# Minibinder variants against an Alteromonadaceae cupin

Target, a cupin from Alteromonadaceae: MLNQDYSKAVTIFTAKQPYEPSPATHVWRKKLEREQAEAGRATSIVRYDPGASFATHQHPHGEEILVLEGVFSDASGDYPAGSYIRNPAGTEHAPWSREGCELLVKLCYFQPGDLQTVRINTAKAGWHQGHAREHKVLPLHQFNGQITELVWLGEGHCWRPVIPAGGLEMLVIEGTLQHSQTLLPAGTWLRCPQALCDRFDVVTGPARLFVKTGHLPMETK

Starting binder: MTRREKFEKELEKIAKKYGVKISIYARSADGYYSPKVTGNYDKLSDEDKEEVEEELRKVAEKYR

The predicted pose of the binder on its target:
């Protein structure tokens, strides 16, 4: 188990985290959060070495993938950096990466009935205007109060996200934010329960973020 | 030893202990494999079935 007290804010500077080996040769992980048991929720930064492949597998509980760097491939196509992938429970594929890649991988966050396969190349997708000129949103998926999106913030913007009871998770893909006295550069992973994080200032912009809300266990008094 | 070799060695010990065949199945893009008994399971007592499944669960969790 790792970072399973959902009542606490967690900040990890993943650029400083070492990769650990997995049971799949040439597949490496930086673990960010991990419940016990096979059907438990898990979030990791994952590296495929150049030429890595992984056997055909079925996803018993579903997986989400954001390609952070390089190209991730399967029989359906090539997914360059910025690609967002959802593989629902019961689907299968055999992935590979000719030149290597880095991924954000989230396992077992699918709610019952969330059966949609998603493939979005966000480098080619349109951004929607947010609440301010310096705030743009690229929707990735939503289901039963869980919202997954990319967020773009202009330099100097003060971002005040609405955090639901199911909390907020983000990965800083580009730029640098600040919360209180703490700088959050690219590669920072942050998980925050409702009401603990209320303001992020863009120190080096533009900032681009992966943001998921409403997916964490409801917390506490 | 690699993480894969350590995983396979722990499963081999369980297979020998119970006289069963254990296979692994790829399950997620983070490199996870799920172990399952794929031979001689029906020859186990109900007690040994429960024990082998619990030992497999512990090894799976360790390497997940």

All structures and outcomes here come from computational predictions of the binding interface, not from measurements.

## The binding loop and the flanking helices

For predicted binding to the target, G to N at binder position 31 is highly detrimental. This loop glycine makes a backbone-to-backbone hydrogen bond with target A24, whereas the variant cannot be placed reliably. The loop may need glycine's small size or unusual backbone angles here.

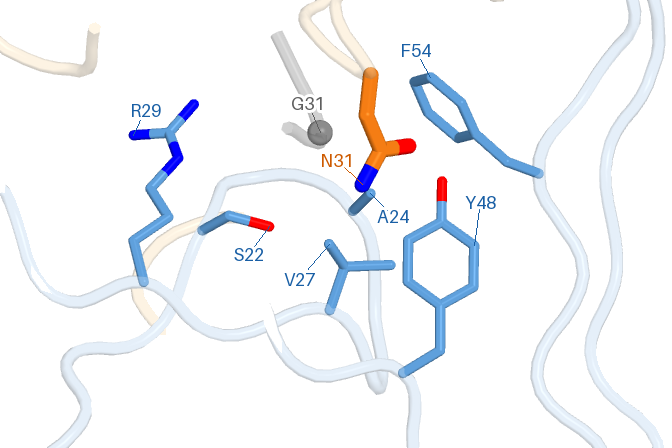
G to N at position 31, overlaid on the parent pose, with the old residue gray, the new one orange and target S22, A24, V27, R29, Y48 and F54 blue. These views use one predicted model apiece and draw its polar contacts as dashes; a bond that most other predictions lack is treated as absent in the text.

Let's talk about Y to L at position 33. It hurts predicted binding. The loop tyrosine rests against target P23, A24 and F54, and leucine keeps only the first two, probably for lack of reach. Elsewhere, binder S34, E61 and R64 lose contacts with target E38, Q36 and A37, respectively.

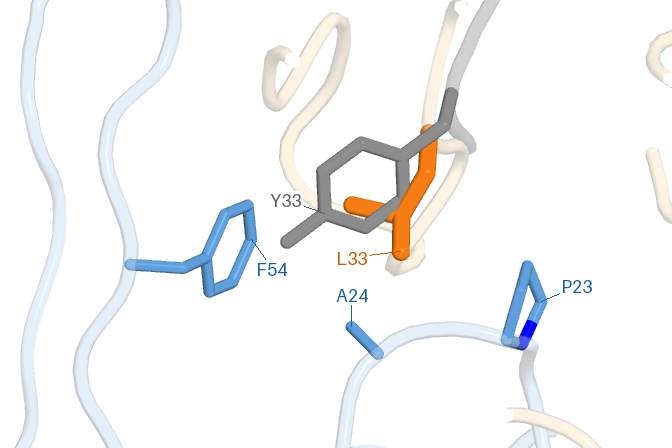
Y to L at position 33, with target P23, A24 and F54.

The variant with R to F at position 4 is thought to be far less able to bind. In the first helix, arginine lies against target P23; with phenylalanine, no dependable complex emerges. Aromatic rings often suit proline, so this spot may need arginine's flexibility or polar tip.

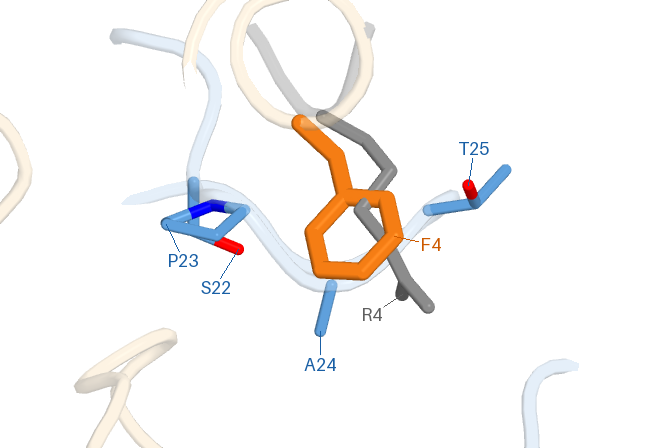
R to F at position 4, overlaid on the parent pose near target S22, P23, A24 and T25.

Under R to K at position 3, predicted affinity drops sharply. This first-helix arginine touches target P21 and S22, and the lysine variant has no clear binding position. Positive charge alone does not seem to be enough.

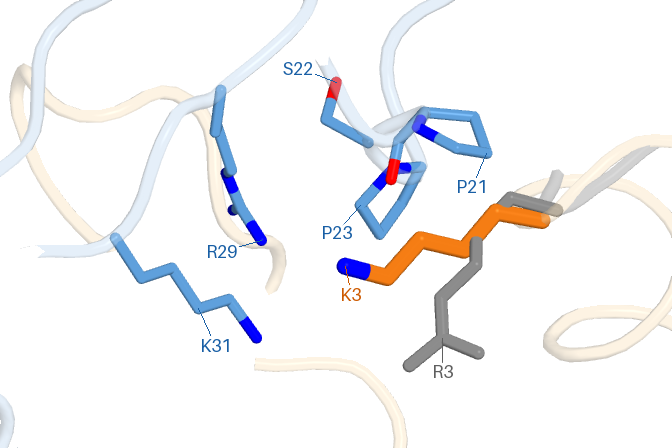
R to K at position 3, overlaid on the parent pose near target P21, S22 and P23.

With S to T at position 34 in place, modelled binding is much weaker than for the parent sequence. The loop serine hydrogen-bonds to target E38. Threonine keeps a hydroxyl, yet the binder's placement becomes uncertain, perhaps because the added methyl group disturbs the loop.

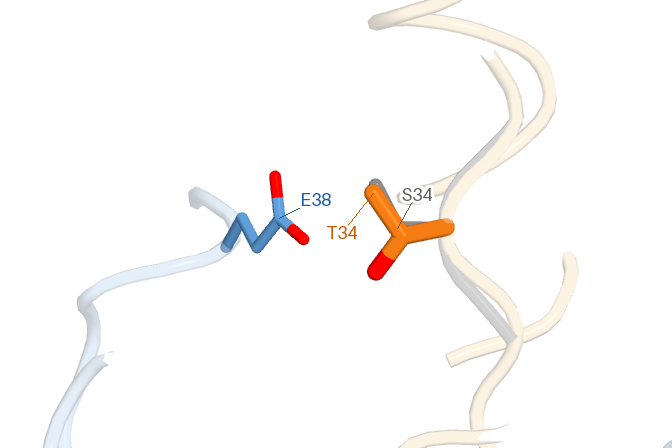
S to T at position 34, overlaid on the parent pose near target E38.

Predicted affinity for D to A at position 30 is severely compromised. The loop aspartate forms salt bridges with target R29 and R34, plus a backbone hydrogen bond to R29. Alanine cannot pair with these positive charges, which likely explains why no convincing complex forms.

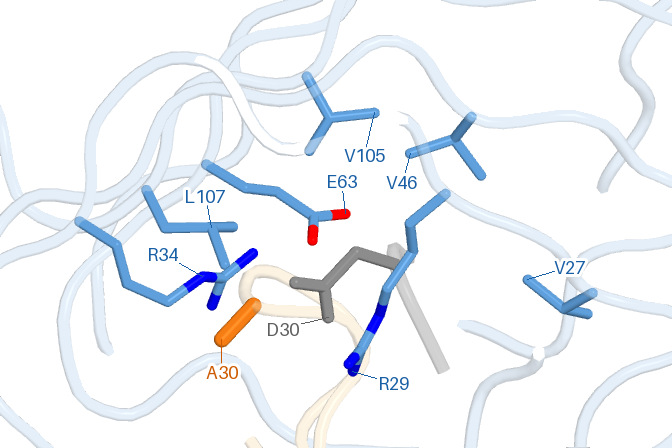
D to A at position 30, overlaid on the parent pose near target R29, R34 and L107.

For computed binding, Y to F at position 25 is strongly detrimental. This loop tyrosine has no consistent target contact, yet removing its hydroxyl leaves the binder without a reliable placement. The contacts do not explain this.

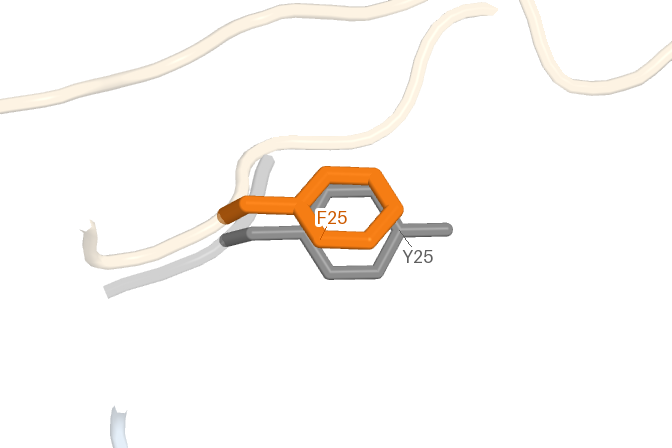
Y to F at position 25, overlaid on the parent pose, with no target residue near enough to draw.

Consider Y to I at position 63. It badly hurts predicted binding. The tyrosine, in the second helix, only grazes target P23 and R29, but with isoleucine the complex is ill-defined. Such light contacts hardly account for so large a loss.

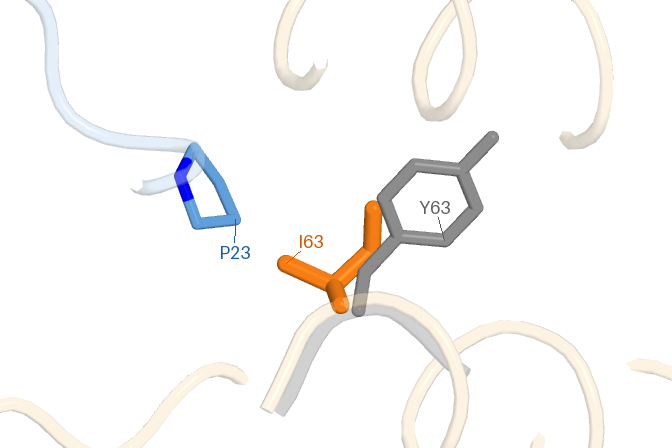
Y to I at position 63, overlaid on the parent pose near target P23.

## The loop between target P23 and P60

The variant with Y to Q at position 33 is expected to bind far less well. Polar glutamine replaces the ring lying against target P23, A24 and F54, and no trustworthy arrangement results. An amide is probably a poor match for this nonpolar patch.

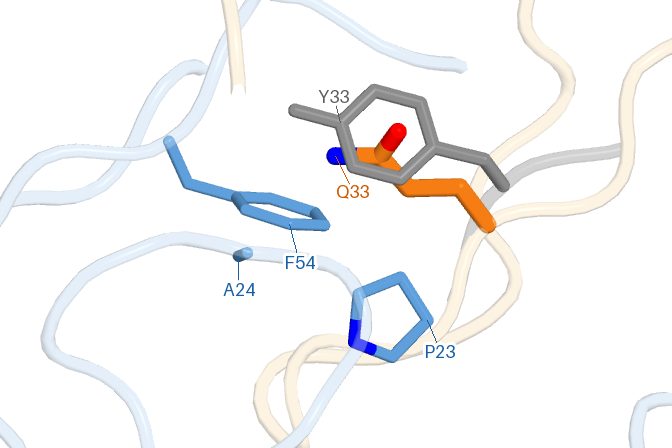
Y to Q at position 33, with target P23, A24 and F54.

Under R to M at position 27, predicted affinity goes up. The loop arginine leans on target P60, while methionine keeps that contact and adds packing against target E38. A flexible, uncharged chain may fit more snugly beside the proline. This variant becomes the parent sequence.

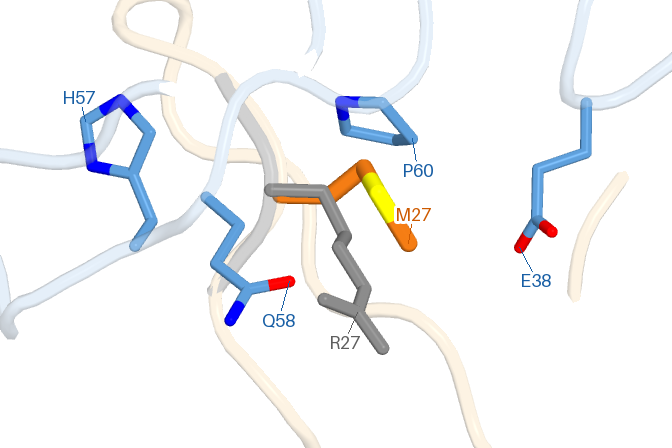
R to M at position 27, with target E38, H57, Q58 and P60.

With Y to V at position 33 in place, modelled binding is much weaker than for the parent sequence. Valine holds target P23 but loses A24 and F54, and binder S34 and E61 lose hydrogen bonds. Binder A29 gains packing on target I65 and V105, but binder R3 nears the like-charged target K31. Together with leucine and glutamine, this suggests that position 33 needs a large, mostly nonpolar surface.

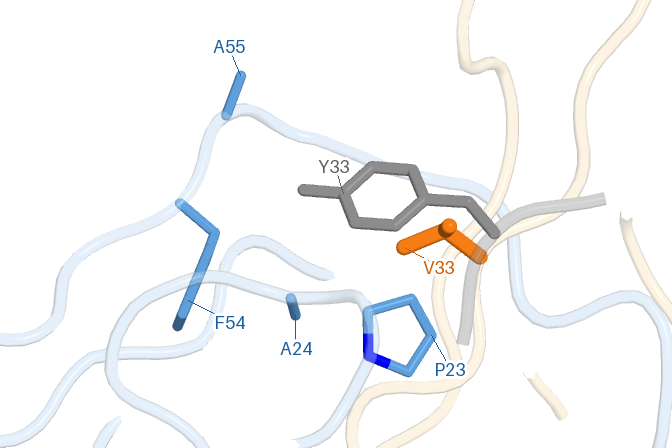
Y to V at position 33, with target P23, A24, F54 and A55.

Predicted affinity for D to L at position 30 is heavily compromised. Leucine cannot make aspartate's salt bridges to target R29 and R34, and the binder finds no settled position. As with alanine, the missing charge is the likely cause.

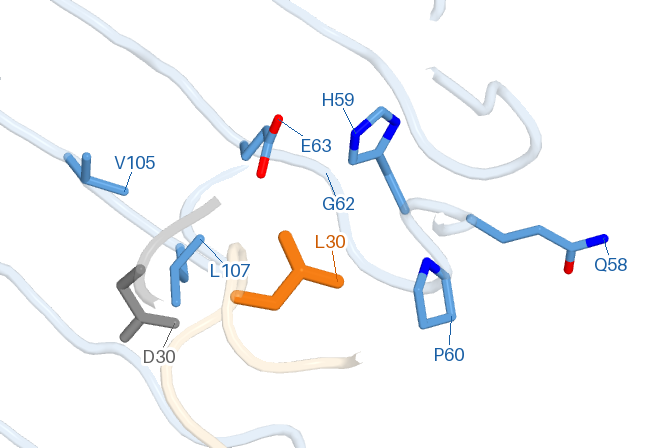
D to L at position 30, overlaid on the parent pose near target H59, E63, V105 and L107.

## The first helix at target P21 to P23

For predicted binding, R to Y at position 3 is beneficial. Both residues contact target P21, S22 and P23, but new hydrogen bonds join binder R4 to the backbone of target P23, and the backbone of binder Y63 to target R29. Tyrosine and arginine both have a flat group that lysine lacks, and the ring may sit better on the prolines. The change joins M27 in the parent sequence.

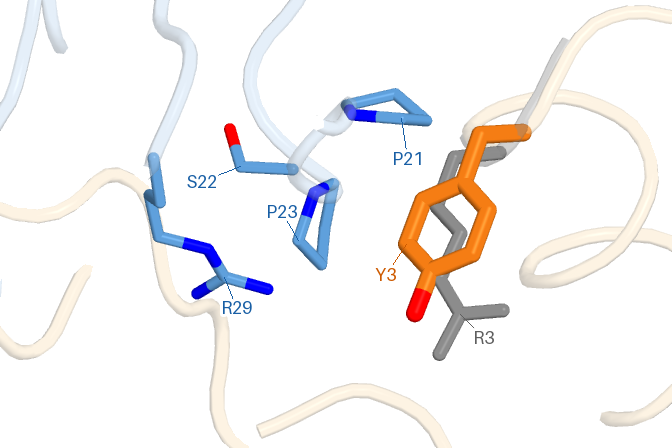
R to Y at position 3, with target P21, S22, P23 and R29.

## The loop beside target E38

Let's turn to Y to Q at position 32. It hurts computed binding. The loop tyrosine packs against target E38 and hydrogen-bonds to it, whereas glutamine only brushes target R29, R34, E38 and L107. Among other shifts, binder D30 loses its salt bridge to target R29, which may be the main cost.

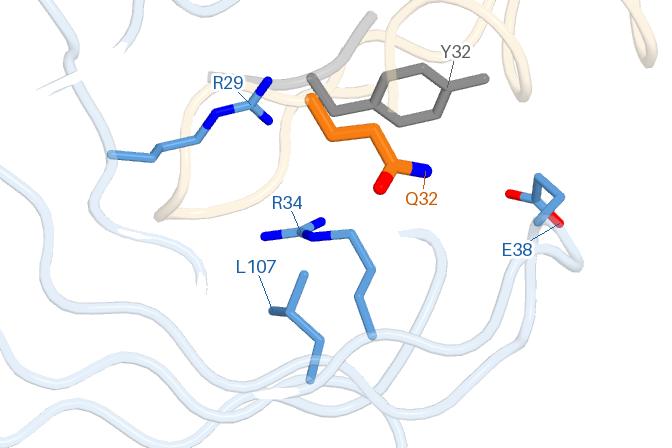
Y to Q at position 32, with target R29, R34, E38 and L107.

The variant with M to L at position 27 is predicted to bind about as well as the parent sequence. Both side chains lie against target E38 and P60, so either medium-sized hydrophobic residue seems to serve. Methionine stays.

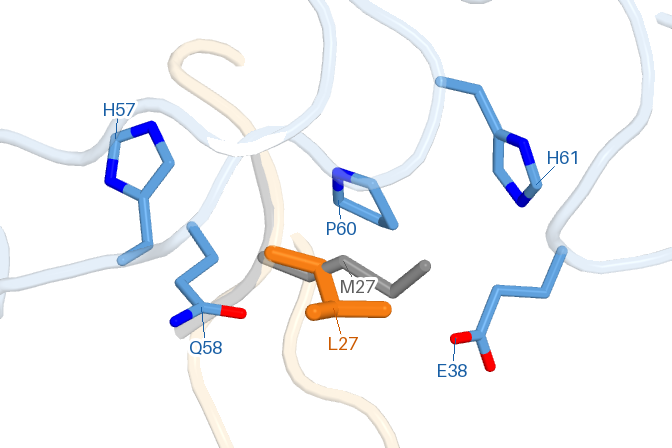
M to L at position 27, with target E38, H57, Q58, P60 and H61.

Under Y to F at position 32, predicted affinity holds roughly steady. Phenylalanine keeps the packing on target E38 without the hydrogen bond, suggesting that this bond adds little. The parent sequence keeps tyrosine.

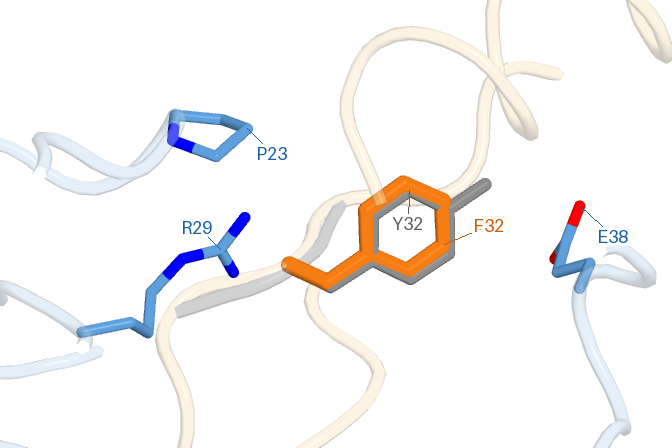
Y to F at position 32, with target P23, R29 and E38.

With Y to S at position 32 in place, modelled binding is stronger than for the parent sequence. Serine gives up the contacts with target E38 and only skims target P23, R29 and L107, but the loop shifts. Binder A26 leaves target F54, A55 and H57, while binder Y25 settles against target T56 and H57 and forms a backbone-to-backbone hydrogen bond with target Q58. Glutamine also removes the ring but fares worse, so the gain plausibly comes from a rearrangement that the smaller serine allows. The change is kept.

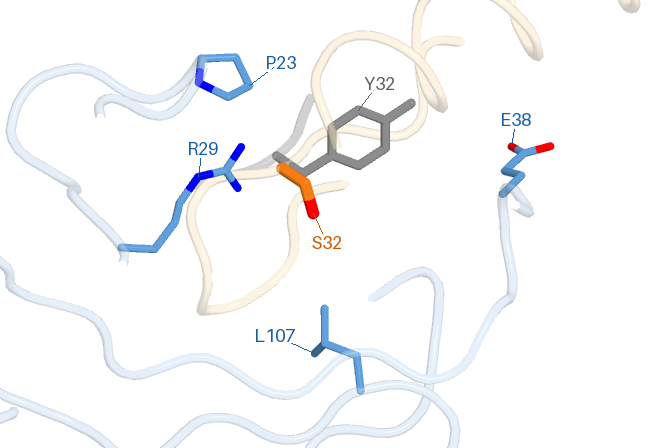
Y to S at position 32, with target P23, R29, E38 and L107.

## The whole interface

The best design combines R to Y at position 3, R to M at position 27 and Y to S at position 32. It is predicted to bind far better than the starting binder, with a confidently modelled interface.

Final binder: MTYREKFEKELEKIAKKYGVKISIYAMSADGSYSPKVTGNYDKLSDEDKEEVEEELRKVAEKYR

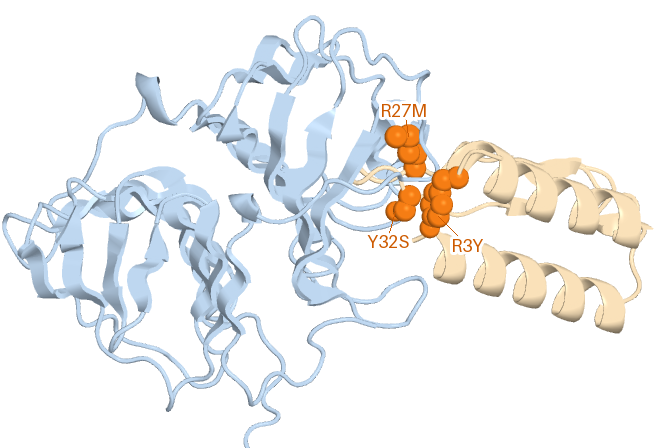
The final complex, with the target pale blue, the binder pale orange and side chains that differ from the start as orange spheres.

The predictions favor a binder loop anchored by an acidic D30 facing target R29 and R34, a glycine at 31 bonded to target A24, and a large aromatic Y33 over target P23 and A24. Position 27 suits an uncharged, hydrophobic chain, which in the final model lies on target F54 and H57. At position 32, small serine does best, ahead of the aromatic rings and then glutamine. On the first helix, Y3 and R4 are favored against the target's proline-rich stretch from P21 to P23.

The predictions argue against nonpolar replacements for binder D30, smaller or more polar ones for Y33, asparagine at 31, lysine at 3 and phenylalanine at 4. They also favor keeping binder Y25, S34 and Y63, where a subtle change or the replacement of a lightly contacting residue carries a large predicted cost.